The target is a DUF1798 family protein, or possibly one domain of it, and the binder is a 67-residue minibinder.

Target sequence: MLQQCIESLMNDIIRIEHYFKASKDGQQFNFVMDIQPFTEKVDKHLSMLENYKVQVISLPLMNEKKYQLMIAHIKDLSVSCFFSKTSKKVFIDQFKAVKHELHYLNRMINT

Starting binder: QSEKQEALRALLEYIREEIYEHPELQSEEHMVAMIAVLRKLKDGKMTAEEAREALEEIVEEAKEEAQ

Computed backbone of the complex, before any changes:
């Protein structure tokens, strides 16, 4: 269901923020044990959302371009969150945009 | 889907074996590149053969940098 897709992605961005803070605190992450499994899960959630693309882009404050940008940002964040050299400004700007979009979608589907 | 999933599994096994033999593959640069290749396969922008060749190139570059 679309609601479950949105909830899964909202949980993913919570984990993304956690990983970002941990990476800035010096935690190192393993490709096999941490990074690839997480990015695979995020990618699966994004592929499930794609089944509802037409419904999503039909919402008043959505369109094809915003949808694709949100997808691209989530993909980027799911990787960049693991590395301490990631710009805090760039990460926070992208994270806030995605969070805003996901919260909008969540509000619209709960009616 | 089944074919794409089996290709992904084979590529992940290849990566797992190469990381075991060559831990230097776990640099940020190489890990980002490997994720990008896996994503292109999942998105249909690379065939399994193209993705395998791209991963082999990443591994070769990492081996050369380690020498």
């Amino acid at each position: 269901m679309l609601q479950q897709c949105i909830e899964s992605l909202m949980n993913d961005i919570i984990r993304i923020e956690h990983y970002f803070k941990a990476s800035k605190d010096g935690q190192q992450f393993n490709f096999v044990m941490d990074i690839q499994p997480f990015t695979e899960k995020v990618d699966k959630h994004l592929s499930m959302l794609e089944n509802y693309k037409v419904q999503v882009i039909s919402l008043p404050l959505m369109n094809e371009k915003k949808y694709q940008l949100m997808i691209a940002h989530i993909k980027d964040l799911s990787v960049s969150c693991f590395f301490s050299k990631t710009s805090k400004k760039v990460f926070i700007d992208q994270f806030k945009a995605v969070k805003h979009e996901l919260h909008y979608l969540n509000r619209m589907i709960n009616t | 889907q089944s074919e794409k999933q089996e290709a992904l599994r084979a590529l992940l096994e290849y990566i797992r074996e190469e990381i075991y033999e060559h831990p230097e593959l776990q640099s940020e640069e190489h890990m980002v590149a490997m994720i990008a290749v896996l994503r292109k396969l999942k998105d249909g922008k690379m065939t399994a053969e193209e993705a395998r060749e791209a991963l082999e190139e990443i591994v070769e570059e990492a081996k050369e940098e380690a020498q």

The target's site combines helical residues (I35, Q36, T39, E40, D43, K44, K75, S78, V79, S80) with loop residues (F29, N30, F31, V32, F83, K85, T86). Substitutions are always in the binder, and each mutant is compared with the template, the best design so far. All structures and binding effects here are computed estimates, untested by experiment.

Problem: What do E28->S and M34->A, both in helix 2, do to the starting design?

Solution: They are predicted to weaken binding greatly. Binder E28 lies against target F83 and forms a salt bridge with target K85, whereas serine only grazes F83. Alanine still meets target F31, but binder M31 loses target I35 and F83. Shortening both side chains may leave this patch underfilled.

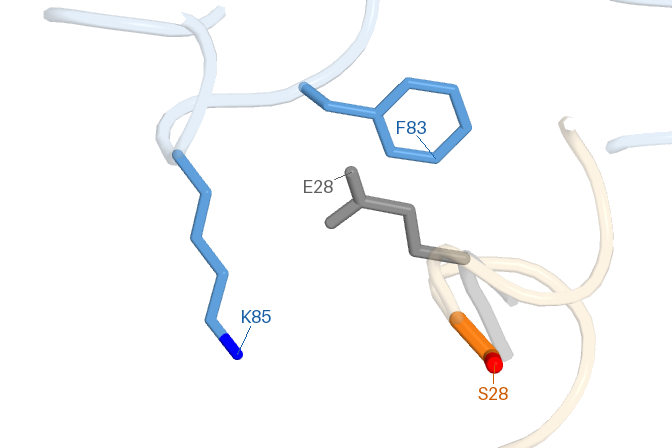
E28->S beside target F83 and K85, with the old side chain gray, the new one orange and target residues blue. The close-ups each come from a single predicted structure, whose polar contacts are dashed; only those that persist from model to model count as bonds in the text.

Problem: How does a mutant with I15->H in helix 1 and K42->L in helix 2 fare?

Solution: It underperforms in silico. Histidine gives up isoleucine's contact with target F31, and leucine cannot keep lysine's salt bridges to target E40 and D43. Binder R9 picks up E40, but binder Q26 loses its hydrogen bond to the target F31 backbone. Either substitution could be responsible.

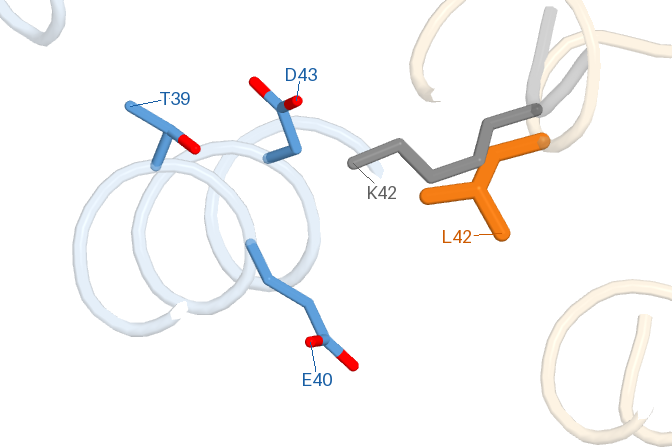
K42->L with target T39, E40 and D43.

Problem: What follows from L12->V in helix 1 together with E28->Q?

Solution: The pair is predicted to be beneficial and enters the template. Valine retains leucine's contact with target Q36. Glutamine stays against target F83 while losing the salt bridge to target K85, and binder K42 lets go of target E40. Those charge pairs appear dispensable, though the contacts do not explain the gain.

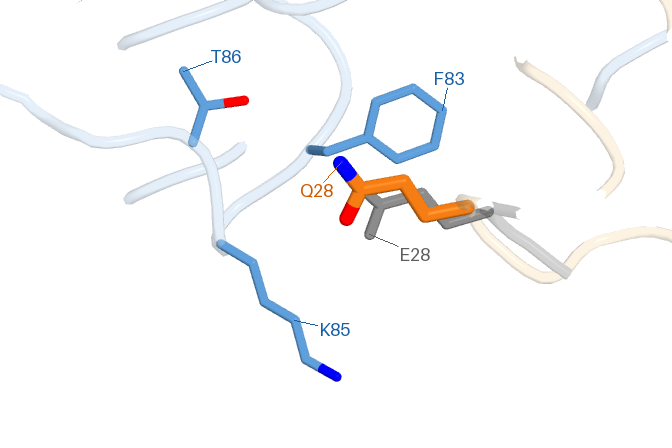
E28->Q with target F83, K85 and T86.

Problem: What is the effect of L8->A in helix 1 with M31->Q in helix 2?

Solution: Affinity is expected to fall sharply. Binder L8 only brushed target E40, and alanine makes no lasting contact. Binder M31 sat among target F31, I35 and F83; glutamine keeps the rings but loses I35, and binder Q26 loses its hydrogen bonds. A polar amide probably suits this hydrophobic cluster poorly, although alanine may contribute.

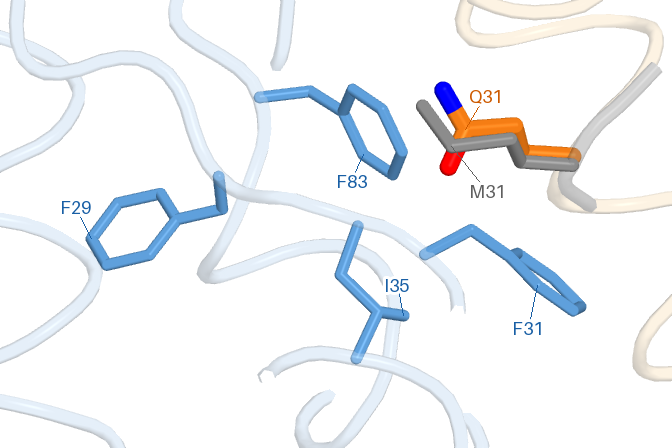
M31->Q with target F29, F31, I35 and F83.

Problem: How do L8->V and the helix 2 substitution I35->S compare with the template?

Solution: They are predicted to be strongly deleterious. Position 8 trades a glancing contact with target E40 for one with target Q36. Binder I35 rested against target F31, I35 and Q36, while serine merely skims target F31 and V79. Lost hydrophobic bulk at position 35 is the likelier cause.

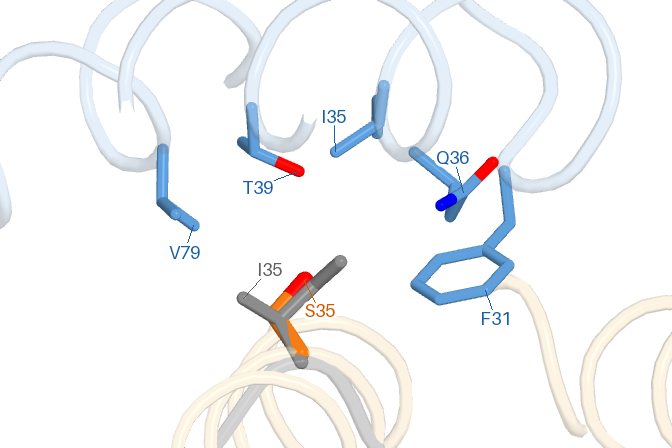
I35->S with target F31, I35, Q36, T39 and V79.

Problem: What does Q26->M, in the loop between helices 1 and 2, do alone?

Solution: It is expected to reduce affinity. Glutamine hydrogen-bonds to target N30 and the backbone of target F31. Methionine is similar in size but has no amide, and makes only faint contact with F31, suggesting that the hydrogen bonding matters.

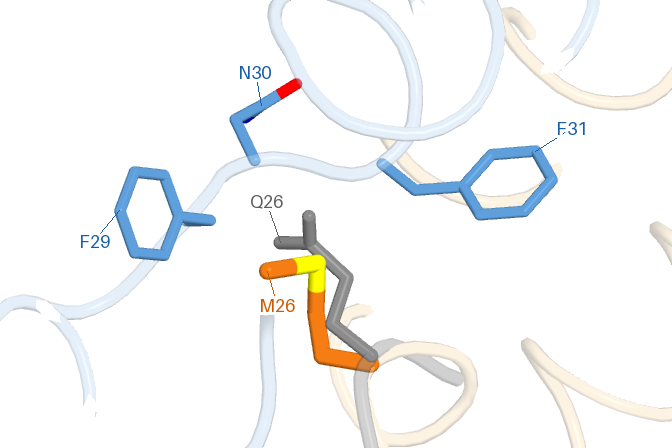
Q26->M with target F29, N30 and F31.

Problem: What happens with K42->M alone?

Solution: This substitution is predicted to strengthen binding, and the mutant becomes the template. The salt bridge to target D43 disappears, and methionine finds no stable partner. However, binder L8 settles against target E40 and binder R9 forms a salt bridge with it, so the benefit may be indirect, despite binder R39 lying near the like-charged target K75. In hindsight, I15->H looks the likelier liability in the earlier K42->L mutant.

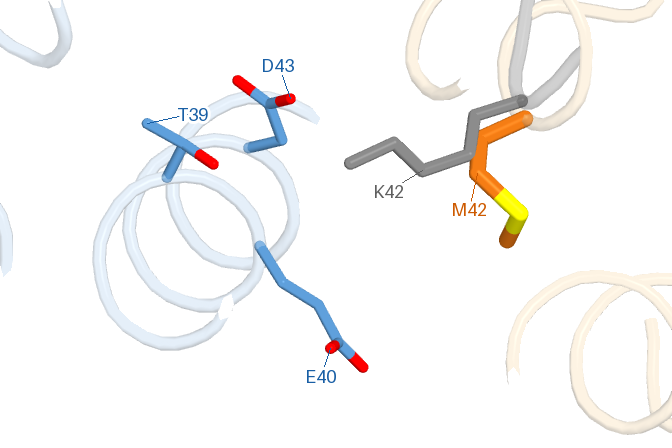
K42->M with target T39, E40 and D43.

Problem: What does Q26->M do in the template that carries M42?

Solution: Here it is predicted to weaken binding severely. The hydrogen bond to the target F31 backbone is lost, the binder shifts, and methionine just reaches target K85. Binder R9 also parts from target E40. Glutamine's amide plausibly helps hold the binder in register.

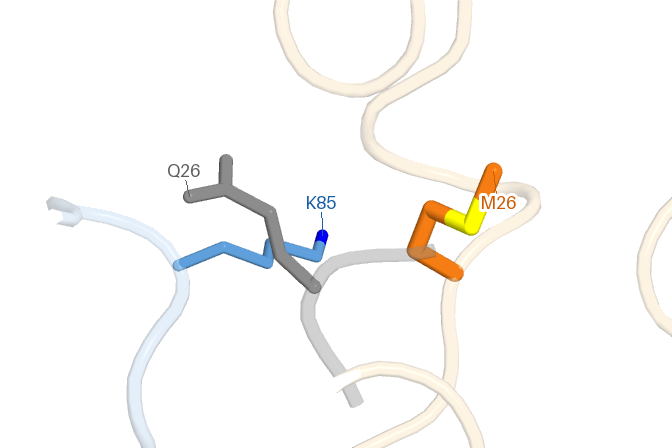
Q26->M near target K85, with the old binder laid onto the new pose.

Problem: How does Y20->Q in helix 1 combined with M31->V perform?

Solution: It outperforms the template in silico and replaces it. Neither residue at position 20 engages the target consistently. Valine preserves methionine's contacts with target F31, I35 and F83. Meanwhile, binder Q28 gains a hydrogen bond to target T86, binder V12 reaches target V32, and binder I35 exchanges target I35 for V79. A compact hydrophobe may let the surfaces settle together, but neither substitution is tested alone.

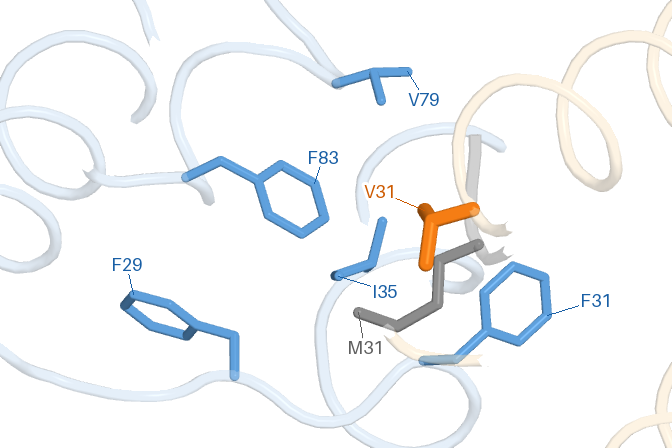
M31->V with target F29, F31, I35, V79 and F83.

Problem: What results from V12->W with R39->S in helix 2?

Solution: The mutant underperforms badly in silico. Binder V12 nestled against target V32 and Q36. Binder R39 lay along target D43 and K75, formed a salt bridge with D43, and hydrogen-bonded to target S78 and the K75 backbone. Serine is too short to do the same, and tryptophan may crowd its site, but these remain inferences because the mutant cannot be placed reliably on the target.

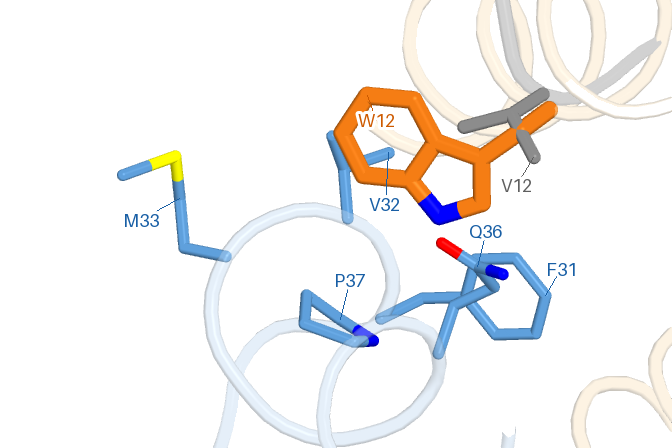
V12->W with target F31, V32, M33, Q36 and P37, the mutant laid onto the earlier design's pose.

Problem: What does R39->L do by itself?

Solution: A large loss of affinity is expected. Leucine offers neither the charge nor the hydrogen-bond donors that arginine presents to target D43, K75 and S78. The binder docks differently, with leucine against target F83, which suggests that arginine's polar network anchors the original arrangement.

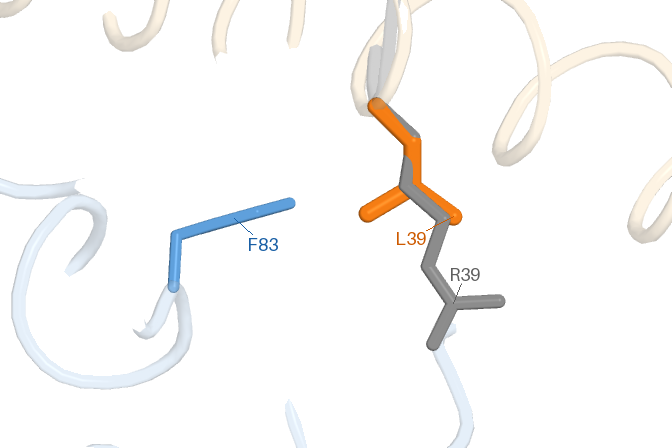
R39->L near target F83, with the old binder laid onto the new pose.

Problem: What is the outcome of I35->G with R39->Y?

Solution: The combination is predicted to be highly deleterious. Glycine abandons isoleucine's contacts with target F31, Q36, T39 and V79, and may destabilize helix 2. The binder reorients, and tyrosine leaves arginine's partners to rest against target Q28 and F83 and hydrogen-bond to the target F29 backbone. Both losses plausibly contribute.

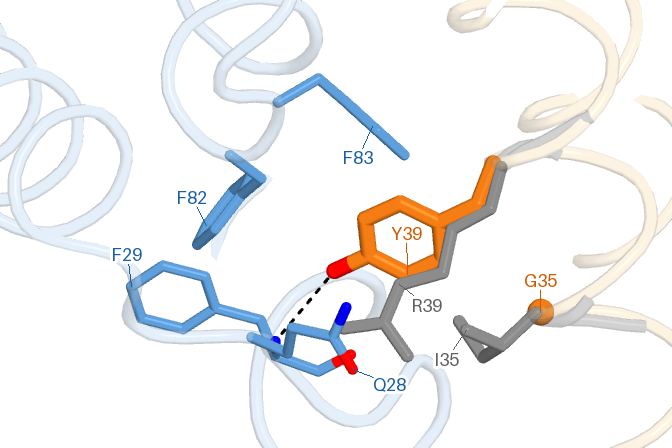
R39->Y and I35->G with target Q28, F29, F82 and F83, the old binder laid onto the new pose.

Problem: How does I58->V in helix 3 affect the design?

Solution: It is predicted to be neutral, and the template is kept. Neither side chain has a persistent target contact, so removing a methyl group here presumably leaves the interface undisturbed.

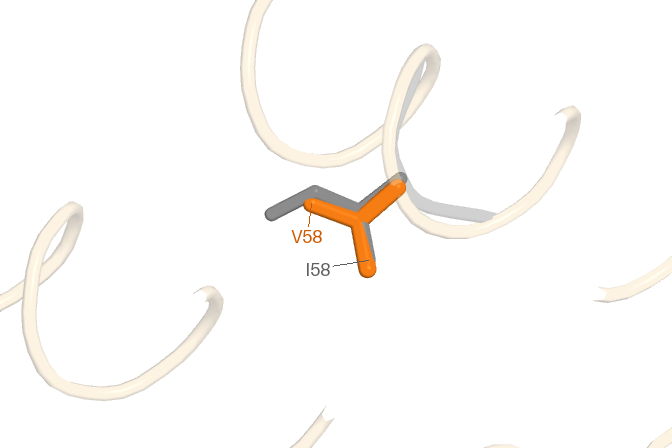
I58->V, with no target residue close enough to be drawn.

Problem: What comes of Q28->D?

Solution: It is expected to reduce affinity greatly. Glutamine leans on target F83 and hydrogen-bonds to target T86; aspartate holds neither, and the binder sits in another orientation. Since glutamate also reached F83 while serine scarcely did, short length seems a better explanation than negative charge alone.

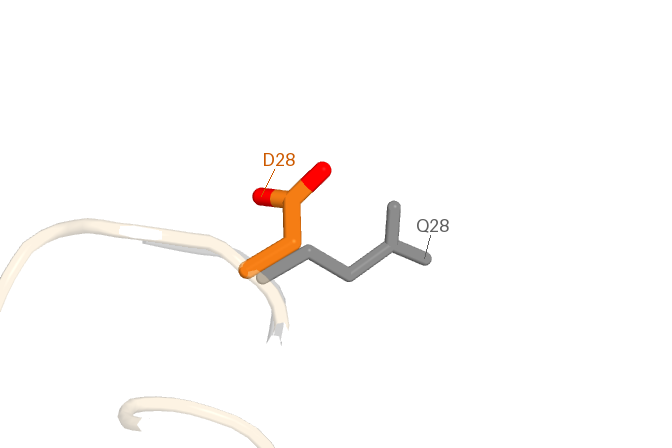
Q28->D with the old binder laid onto the new pose and no target residue close enough to be drawn.

Problem: How does L8->P fare alongside D43->N in helix 2?

Solution: The mutant underperforms in silico. Proline loses leucine's contact with target E40 and may distort helix 1. Asparagine turns the salt bridge between binder D43 and target K75 into a marginal contact. The two effects cannot be separated.

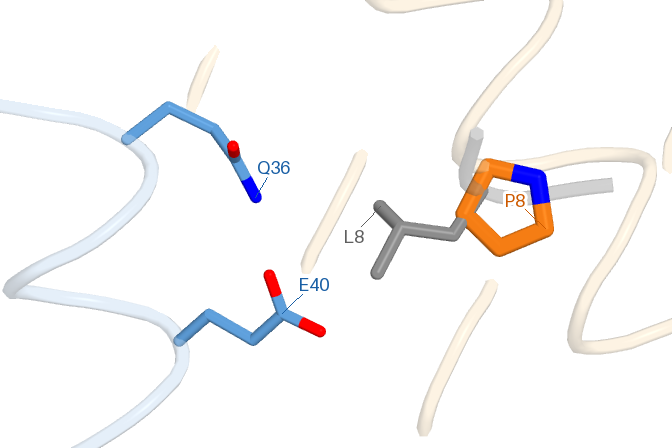
L8->P with target Q36 and E40.

Problem: What is the effect of Q28->M with R39->Y?

Solution: Binding is predicted to weaken substantially. Methionine retains neither of glutamine's partners, target F83 and T86. In a rearranged complex, tyrosine hydrogen-bonds to target Q28 and lies against it and F83, far from arginine's former role. Because losing R39 could suffice, this says little about methionine itself.

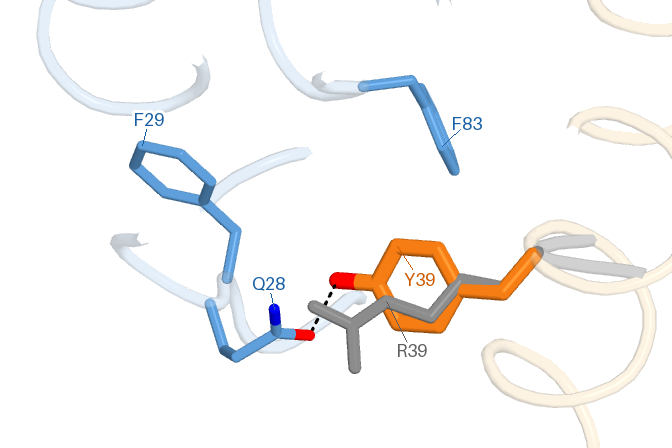
R39->Y with target Q28, F29 and F83, the old binder laid onto the new pose.

Problem: What happens when M34->R accompanies R39->Y?

Solution: These substitutions are predicted to be strongly deleterious. Binder M34 touched target F31, whereas arginine there finds no regular partner. The binding mode changes again, now with tyrosine against target K85. An arginine elsewhere on helix 2 apparently does not replace the network around position 39.

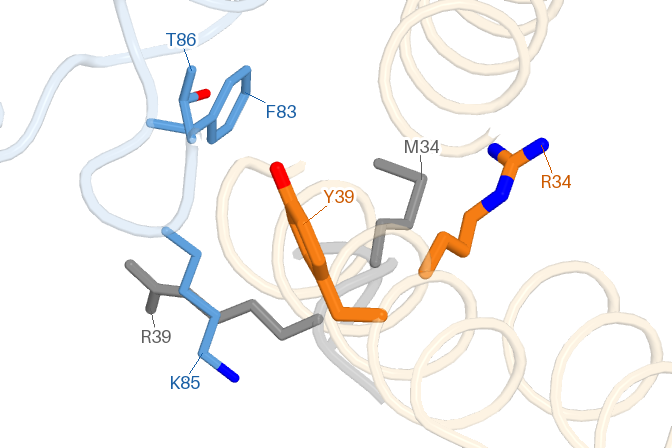
R39->Y and M34->R with target F83, K85 and T86, the old binder laid onto the new pose.

The best design overall carries L12->V, Y20->Q, E28->Q, M31->V and K42->M. It far outperforms the starting design in silico, and its interface is modelled with confidence.

Final binder: QSEKQEALRALVEYIREEIQEHPELQSQEHVVAMIAVLRKLMDGKMTAEEAREALEEIVEEAKEEAQ

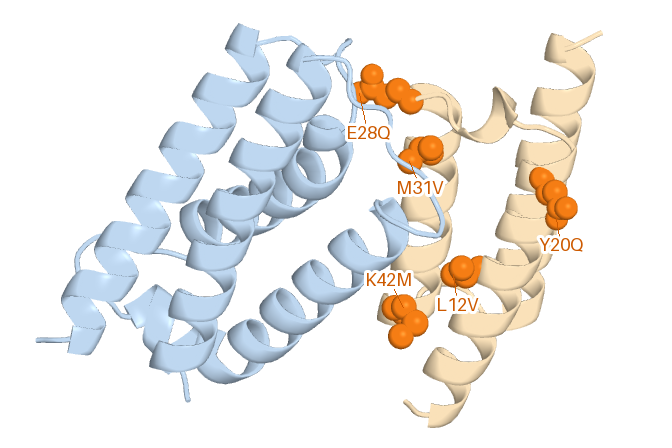
The final complex, with the target pale blue, the binder pale orange and side chains that differ from the start as orange spheres.

The predictions favor a hydrophobic center with polar anchors around it. Binder I15, I19, V31, M34 and I35 cover target F31, with V31 also reaching target I35 and F83, and binder I35 reaching target Q36, T39 and V79. Mutants that put polar residues at positions 15, 31, 34 or 35 all underperform in silico, although each carries a second substitution. At the edge, the favored design has valine at position 12 against target V32 and Q36, and leucine at position 8 against target E40.

The clearest preferences, each supported by a single substitution, are arginine at binder position 39 for target D43, S78 and the K75 backbone; glutamine at 26 for the target F31 backbone; and glutamine at 28, long enough to reach target F83 and T86. Binder D43 is worth keeping opposite target K75, on weaker evidence. Not every salt bridge appears useful, since methionine is favored over lysine at position 42. The predictions argue most strongly against replacing R39, removing the amide at 26, shortening the side chain at 28, or stripping hydrophobic contact from around target F31.